# Reading a nanobody interface, swap by swap

The target is an RsmD family RNA methyltransferase from Actinomycetes, possibly just one domain of it.

Target sequence: APPDEPYDLVFLDPPYAVSDDDLREILLTLLSQGWLAEEALVTVERSTRGGEFRWPPGFDALRARRYGEGTFWYGRAASTCEDAR

Starting nanobody, numbered sequentially along the chain: EVQLQASGGGLVQPGGSLRLSCAASGISIDDYIMSWYRQAPGKQREVVATIILGFILLYQDSVEGRFTISRDMAKNTVYLQMNSLKPEDTAVYFCNAQDLDNLDIEYWGQGTQVTVSS

Modelled complex:
Amino acid sequence: APPDEPYDLVFLDPPYAVSDDDLREILLTLLSQGWLAEEALVTVERSTRGGEFRWPPGFDALRARRYGEGTFWYGRAASTCEDAR
Amino acid sequence: EVQLQASGGGLVQPGGSLRLSCAASGISIDDYIMSWYRQAPGKQREVVATIILGFILLYQDSVEGRFTISRDMAKNTVYLQMNSLKPEDTAVYFCNAQDLDNLDIEYWGQGTQVTVSS
């Protein structure tokens, strides 16, 4: 079960073999199961060669920042996150 | 038999650092949601940081930028690196393991005391 208070900050630094679709599913699961606080900040590191990371429903894209062969994709959980029903 | 052995606590001055270790036996930490919790005197236990599959890192706001959760698969051990410690971080810290596929399966380690005092 998720903790009594959800997390405010999330970092995903997956192995490059983990697909973008797998990552989106993880993010949706974290959101739907109440792991993420309203407006939680999420950082996803991906290979720069993999192109744009597309955020799943329920997340707002903020920015991306390239550092050599890696790109950090910054996003935020939207206010519609359910955690109290 | 599953055991989680937490260690690395101690007495430190404000601004100091400690690294907590949670050595697991009877499970592979790769199959579990691994978390650090803490409980200060007279307060409810609260989650501090969680690591899932080695790459999903979750933190409470109060410890962001100061605490880092990590793991070493060769030692089947989860770590909590605590920097810039404050008196408010004084608590007993507990390691927790929760099965990824069945969240009702949960194990707790014994606590390790962290005391931050001037």

All structures here are computed, and every verdict on binding derives from them rather than from measurement.

## Variant 1

The nanobody's CDR2 residue Leu58 rests against target Tyr7 and Val10, while its Tyr59 forms backbone hydrogen bonds with target Asp8 and Leu9 and touches Phe11. What happens with phenylalanine in place of both?

Prediction: The pair is expected to reduce affinity. No reliable pose emerges, so neither swap can be singled out.

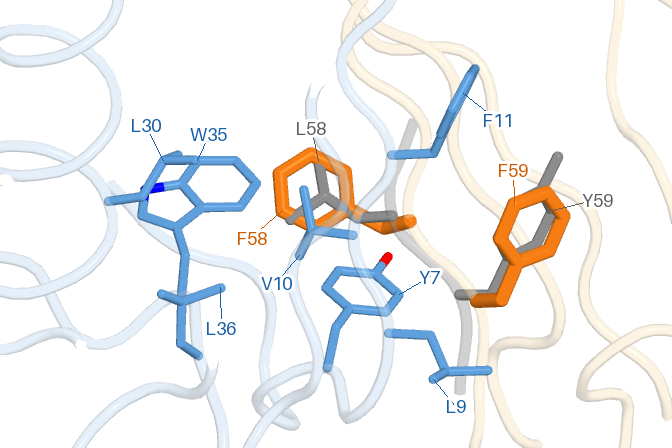
Phenylalanine in place of Leu58 and Tyr59 near target Tyr7, Val10 and Phe11, with old side chains gray, new ones orange and target residues blue. Here and below, any dashes link polar atoms that lie close in one sampled model; only those that persist from model to model count as bonds in the text.

## Variant 2

Binder Leu57 meets target Phe11 through backbone pairing and packing. What about phenylalanine in place of Leu57, with methionine in place of neighboring Leu58?

Prediction: This variant comes out ahead and becomes the running best. Phe57 keeps the same contacts, while Met58 adds target Leu30 and Trp35, although two hydrogen bonds to target Asp8 disappear. Methionine's flexible reach may fill this hydrophobic patch better, but the swaps share the credit.

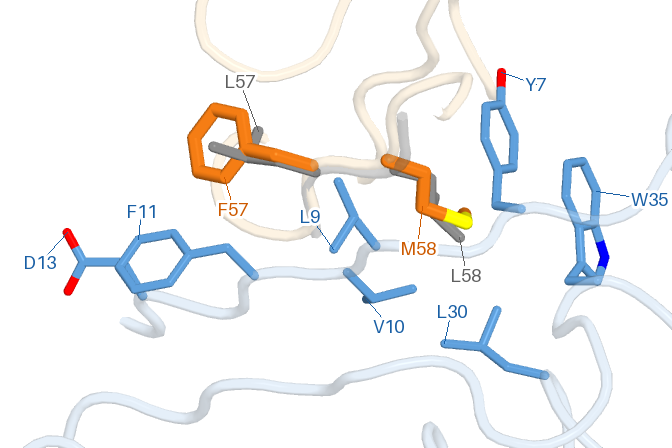
Phenylalanine in place of Leu57 and methionine in place of Leu58, near target Phe11, Leu30 and Trp35.

## Variant 3

Thr50, in CDR2, hydrogen-bonds to target Tyr7 and lies against it. How does valine in place of Thr50 fare?

Prediction: It is far less likely to bind, by the model, and has no dependable pose. Valine has threonine's shape without its hydroxyl, suggesting that this hydrogen-bonding group matters.

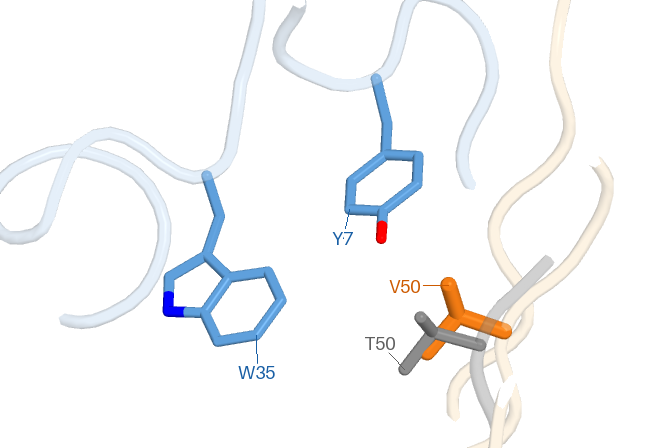
Valine in place of Thr50, beside target Tyr7 and Trp35.

## Variant 4

Binder Ile56 nestles against target Leu12 and Ile26. What does tryptophan in place of Ile56 do?

Prediction: The swap is expected to reduce affinity sharply. The model cannot place the nanobody with confidence, perhaps because the double ring is too bulky here.

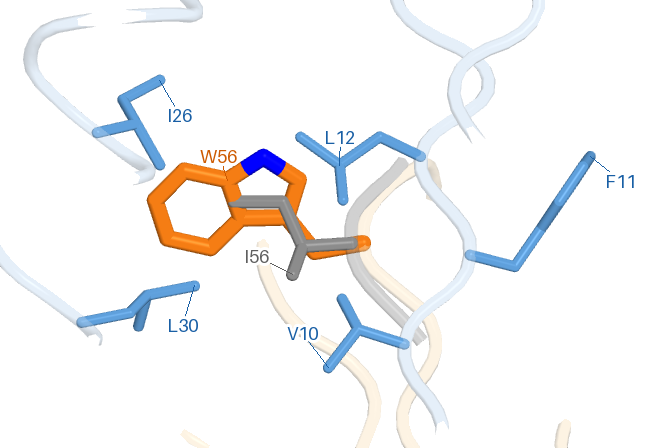
Tryptophan in place of Ile56, near target Leu12 and Ile26.

## Variant 5

In the running best, Tyr59 pairs its backbone with target Leu9. What follows from arginine in place of Tyr59?

Prediction: The variant falls behind. Arg59 keeps the pairing and touches Leu9, but binder Glu64 loses contact with that residue. A charged side chain may suit this nonpolar surface less than a ring does.

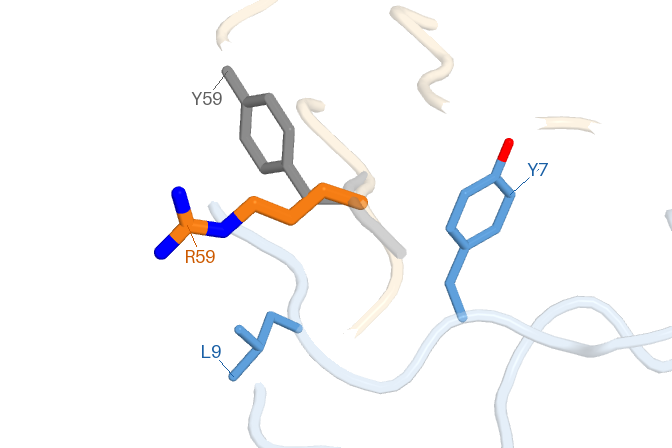
Arginine in place of Tyr59, near target Tyr7 and Leu9.

## Variant 6

Binder Ile56 contacts target Leu12 and Ile26, and binder Met58 spans target Tyr7, Val10, Leu30 and Trp35. What about tryptophan in place of Ile56 with isoleucine in place of Met58?

Prediction: This comes out far behind, with no trustworthy pose. Trp56 did the same alone, so little can be learned about Ile58.

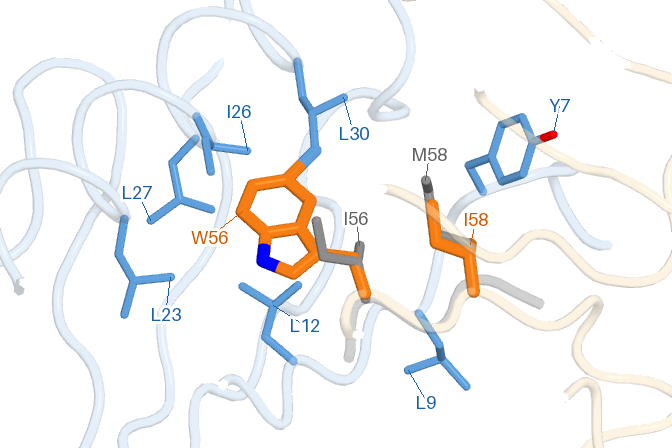
Tryptophan in place of Ile56 and isoleucine in place of Met58, near target Tyr7, Leu12, Ile26 and Leu30.

## Variant 7

Phe55, in CDR2, pairs its backbone with target Asp13 and covers Pro14, Pro15, Val18 and Ile26. Binder Tyr59 pairs with target Leu9. How does asparagine in place of Phe55 fare with phenylalanine in place of Tyr59?

Prediction: Binding is much less likely, by the model, and the pose is uncertain. Small, polar asparagine probably cannot replace the ring's packing, though Phe59 may contribute.

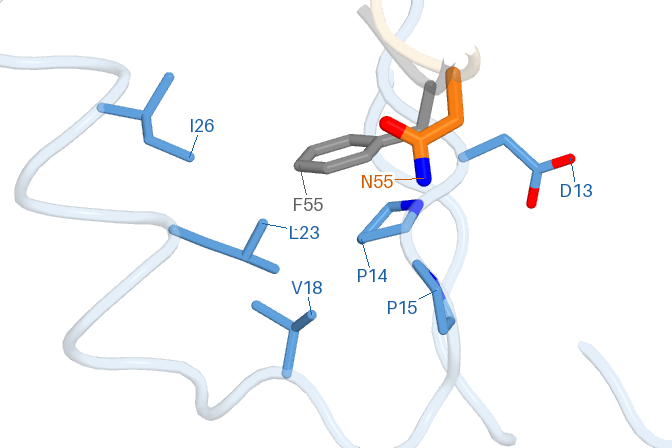
Asparagine in place of Phe55, near target Asp13, Pro14, Pro15 and Ile26.

## Variant 8

Binder Phe57 lies against target Phe11, while Leu103, in CDR3, only grazes target Ala1 and Gln33. What happens with leucine in place of Phe57 and phenylalanine in place of Leu103?

Prediction: The swaps are expected to reduce affinity. Leu57 retains the Phe11 contacts and Phe103 settles on target Ala1, which binder Gln98 releases. Losing ring-to-ring packing at 57 could matter, but that swap is not isolated.

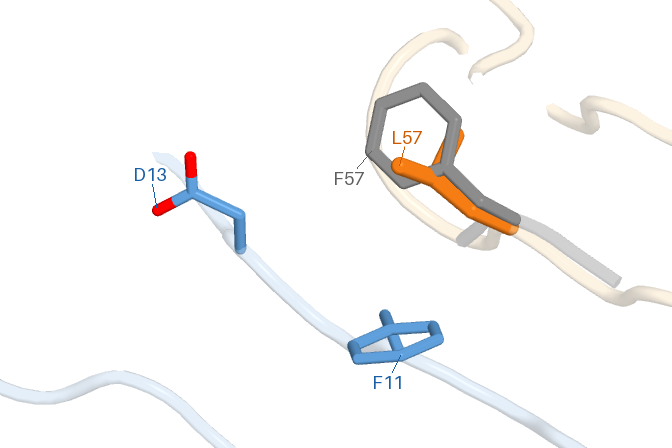
Leucine in place of Phe57, beside target Phe11 and Asp13.

## Variant 9

Binder Tyr59 pairs with target Leu9, and Gln98, in CDR3, hydrogen-bonds to the backbone of target Ala1. What about tryptophan in place of Tyr59 and arginine in place of Gln98?

Prediction: More likely to bind, by the model, this variant becomes the running best. Trp59 pairs with target Asp8 and Leu9 and spreads over Leu9, Val10 and Phe11. Arg98 forms a salt bridge with target Asp4. Broader packing, charge pairing or both could explain the gain.

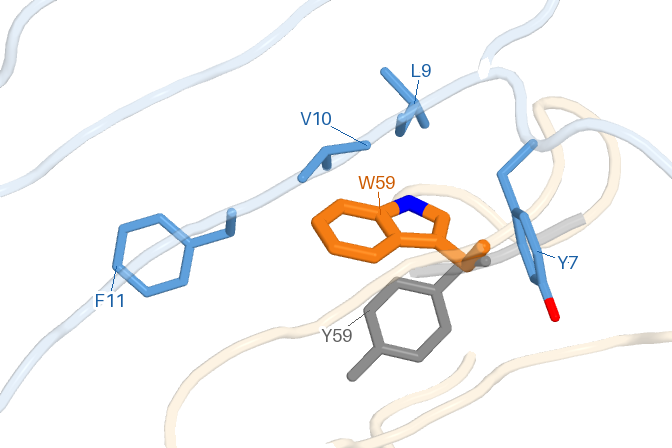
Tryptophan in place of Tyr59, near target Leu9, Val10 and Phe11.

## Variant 10

Binder Phe57 and Trp59 both pair with the target strand and touch its Phe11. What follows from asparagine in place of Phe57 and threonine in place of Trp59?

Prediction: A large drop in affinity is expected. Backbone pairing survives, but the pose shifts and Thr59 lacks tryptophan's packing. Pairing alone seems insufficient without the large nonpolar side chains.

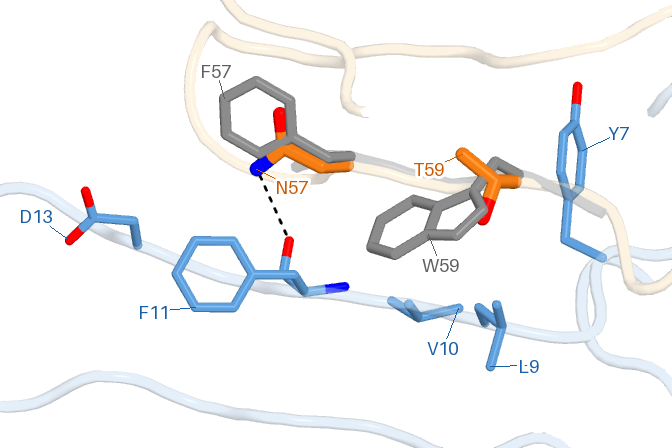
Asparagine in place of Phe57 and threonine in place of Trp59, along target Leu9, Val10 and Phe11.

## Variant 11

Binder Thr50 hydrogen-bonds to target Tyr7, and binder Phe55 covers target Asp13, Pro14, Pro15 and Ile26. How does leucine in place of Thr50 fare with valine in place of Phe55?

Prediction: The variant lands far behind, without a credible pose. Losing either the hydroxyl or the ring might be enough.

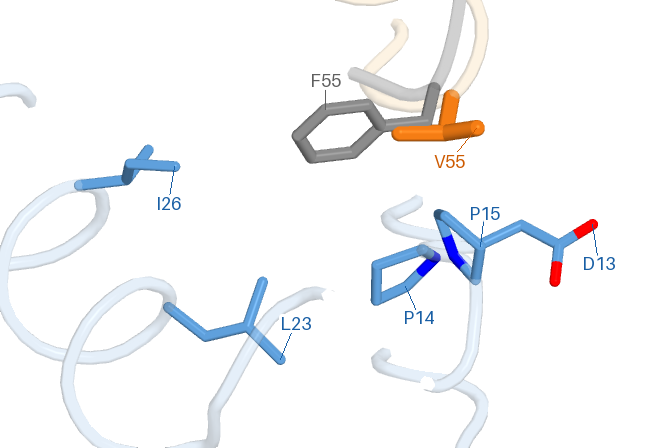
Valine in place of Phe55, near target Pro14, Pro15 and Ile26.

## Variant 12

Binder Leu103 now just brushes target Ala1 and Trp35. What does tyrosine in place of Leu103 do?

Prediction: Expected affinity is about unchanged, and the running best keeps leucine. Tyr103 rests on both residues and hydrogen-bonds to target Gln33, but these contacts, probably peripheral, bring no clear benefit.

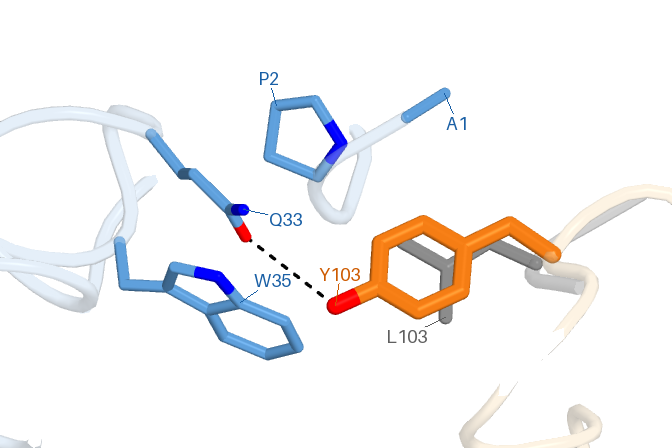
Tyrosine in place of Leu103, near target Ala1, Gln33 and Trp35.

## Variant 13

The ring of binder Phe55 reaches target Pro14, Pro15 and Ile26. What happens with leucine in place of Phe55?

Prediction: This single swap is expected to reduce affinity greatly. Leu55 keeps the backbone bond to target Asp13 but packs only against Pro14, and binder Ile56 loses target Ile26. Being hydrophobic is apparently not enough without the ring's breadth.

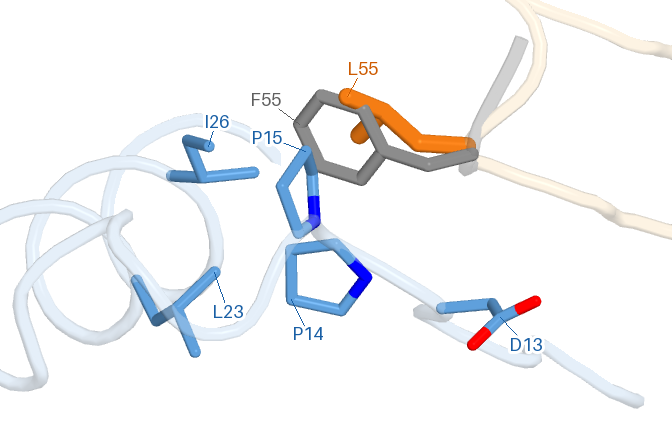
Leucine in place of Phe55, near target Pro14, Pro15 and Ile26.

## Variant 14

Binder Phe57 pairs its backbone with target Phe11, while binder Leu103 skims target Ala1 and Trp35. What about proline in place of Phe57 and isoleucine in place of Leu103?

Prediction: The pair is far less likely to bind, by the model, which finds no convincing pose. Proline is the likelier cause, since it lacks the backbone NH used in strand pairing.

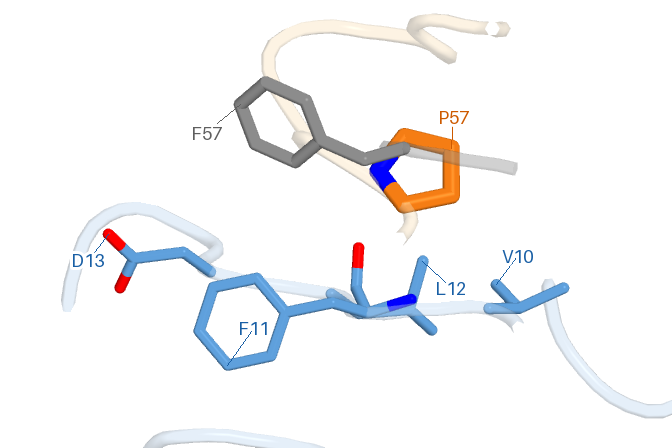
Proline in place of Phe57, beside target Val10, Phe11 and Leu12.

## Variant 15

Binder Met58 and Trp59 together cover target Tyr7, Leu9, Val10, Phe11, Leu30 and Trp35. What follows from leucine in place of Met58 and tyrosine in place of Trp59?

Prediction: Restoring these starting residues puts the variant behind. Leu58 misses target Leu30 and Trp35, and Tyr59 keeps only its backbone bonds. The lost packing is a plausible cause.

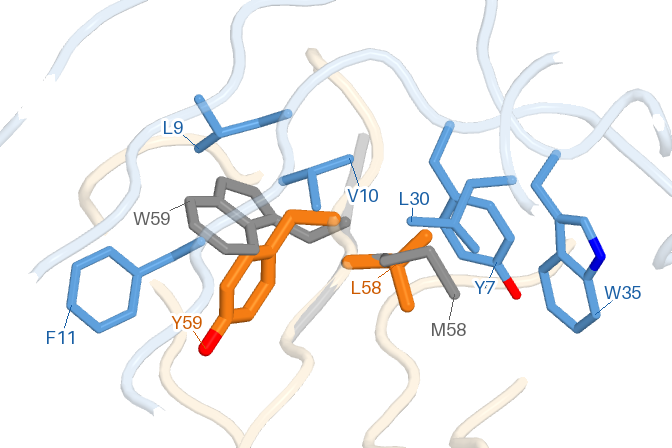
Leucine in place of Met58 and tyrosine in place of Trp59, near target Val10, Phe11, Leu30 and Trp35.

## Variant 16

Binder Phe55 sits on target Asp13, Pro14, Pro15 and Ile26, while binder Leu103 lightly touches target Ala1 and Trp35. How does isoleucine in place of Phe55 fare with serine in place of Leu103?

Prediction: It comes out far behind. Ile55 touches both prolines but misses Ile26, and Ser103 only grazes Ala1. The leucine result at 55 points to the missing ring.

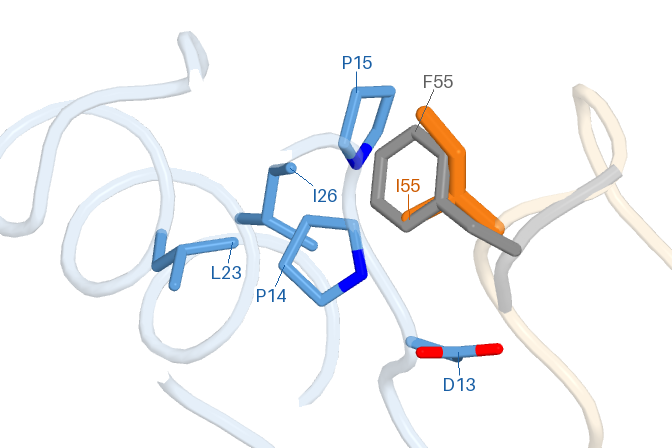
Isoleucine in place of Phe55, near target Pro14, Pro15 and Ile26.

## Variant 17

Binder Phe55 borders the acidic target Asp13 as well as the prolines and Ile26. What does lysine in place of Phe55 do?

Prediction: Affinity is expected to fall steeply, and no reliable pose is found. Any attraction to Asp13 apparently cannot make up for the ring's packing.

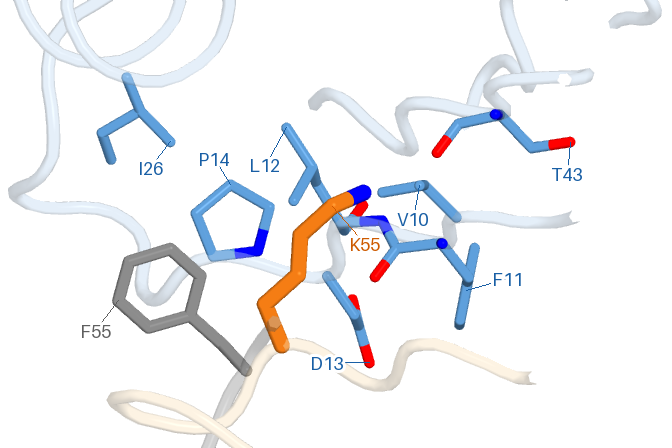
Lysine in place of Phe55, overlaid on the earlier design's pose near target Asp13, Pro14 and Ile26.

## Variant 18

Binder Phe57 rests on target Phe11, and binder Leu103 brushes target Ala1 and Trp35. What about tryptophan in place of Phe57 and phenylalanine in place of Leu103?

Prediction: The variant is less likely to bind, by the model. Trp57 keeps the Phe11 contacts and Phe103 leans on Trp35, so the contacts do not explain the decline.

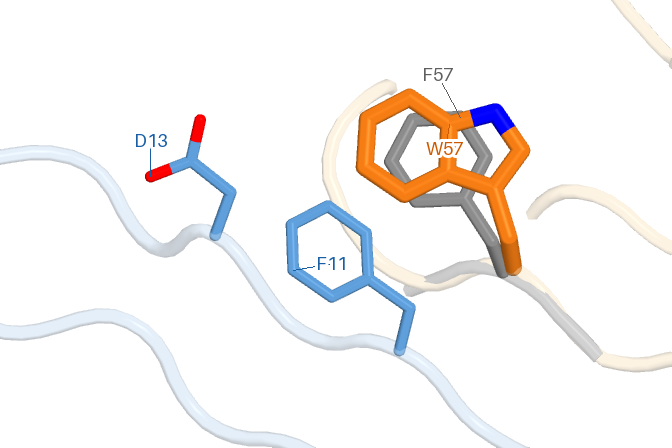
Tryptophan in place of Phe57, beside target Phe11 and Asp13.

## Variant 19

Ile33, in CDR1, sits against target Trp35. What happens with valine in place of Ile33?

Prediction: The swap is expected to enhance affinity and joins the running best. Val33 still touches Trp35, so the contacts leave the gain unexplained.

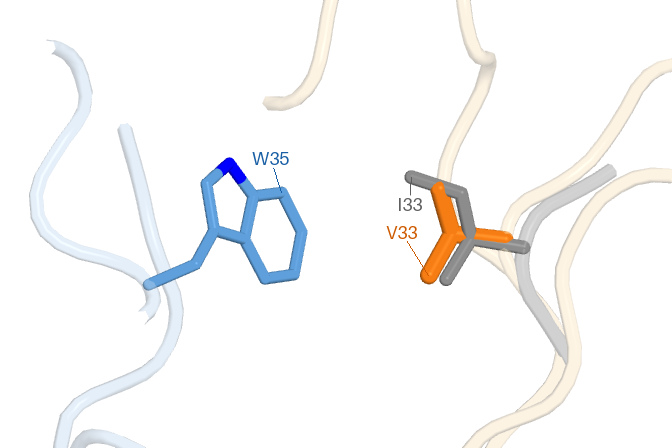
Valine in place of Ile33, beside target Trp35.

## What this target wants

The overall best is variant 19, carrying Val33, Phe57, Met58, Trp59 and Arg98. It comes out far ahead of the start in the prediction, with a confidently modelled interface.

Final nanobody: EVQLQASGGGLVQPGGSLRLSCAASGISIDDYVMSWYRQAPGKQREVVATIILGFIFMWQDSVEGRFTISRDMAKNTVYLQMNSLKPEDTAVYFCNARDLDNLDIEYWGQGTQVTVSS

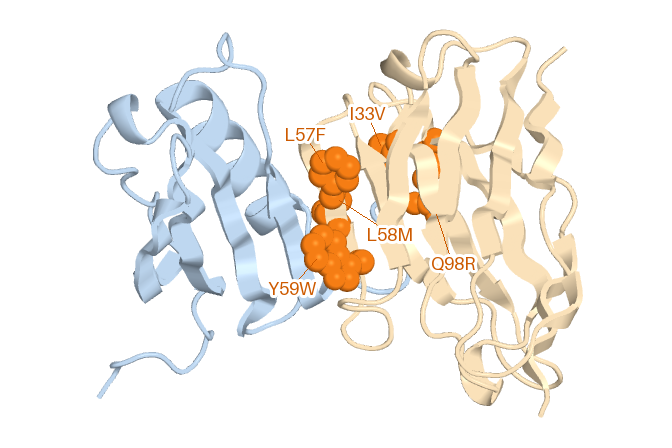
The whole final complex, with the target pale blue, the binder pale orange and side chains that differ from the start as orange spheres.

The predictions favor a CDR2 whose backbone pairs with the target from Asp8 to Asp13 at binder positions 55, 57 and 59, reinforced by nonpolar packing. Position 55 wants phenylalanine over the target's prolines and Ile26, position 56 isoleucine against target Leu12 and Ile26, and position 50 threonine's hydroxyl at target Tyr7.

Phenylalanine at 57, long and flexible methionine at 58 and broad tryptophan at 59 are also favored, though each arrived with another swap. Valine edges into the place of isoleucine at 33, against target Trp35. The value of binder Arg98 is unresolved, as it reaches the backbone of target Ala1 rather than Asp4 in the final model, and extra contacts at 103 bring no evident gain.

The predictions argue against removing the hydroxyl at 50 or the ring at 55, adding tryptophan's bulk at 56, and putting proline or polar side chains at 57 or small polar or charged ones at 59.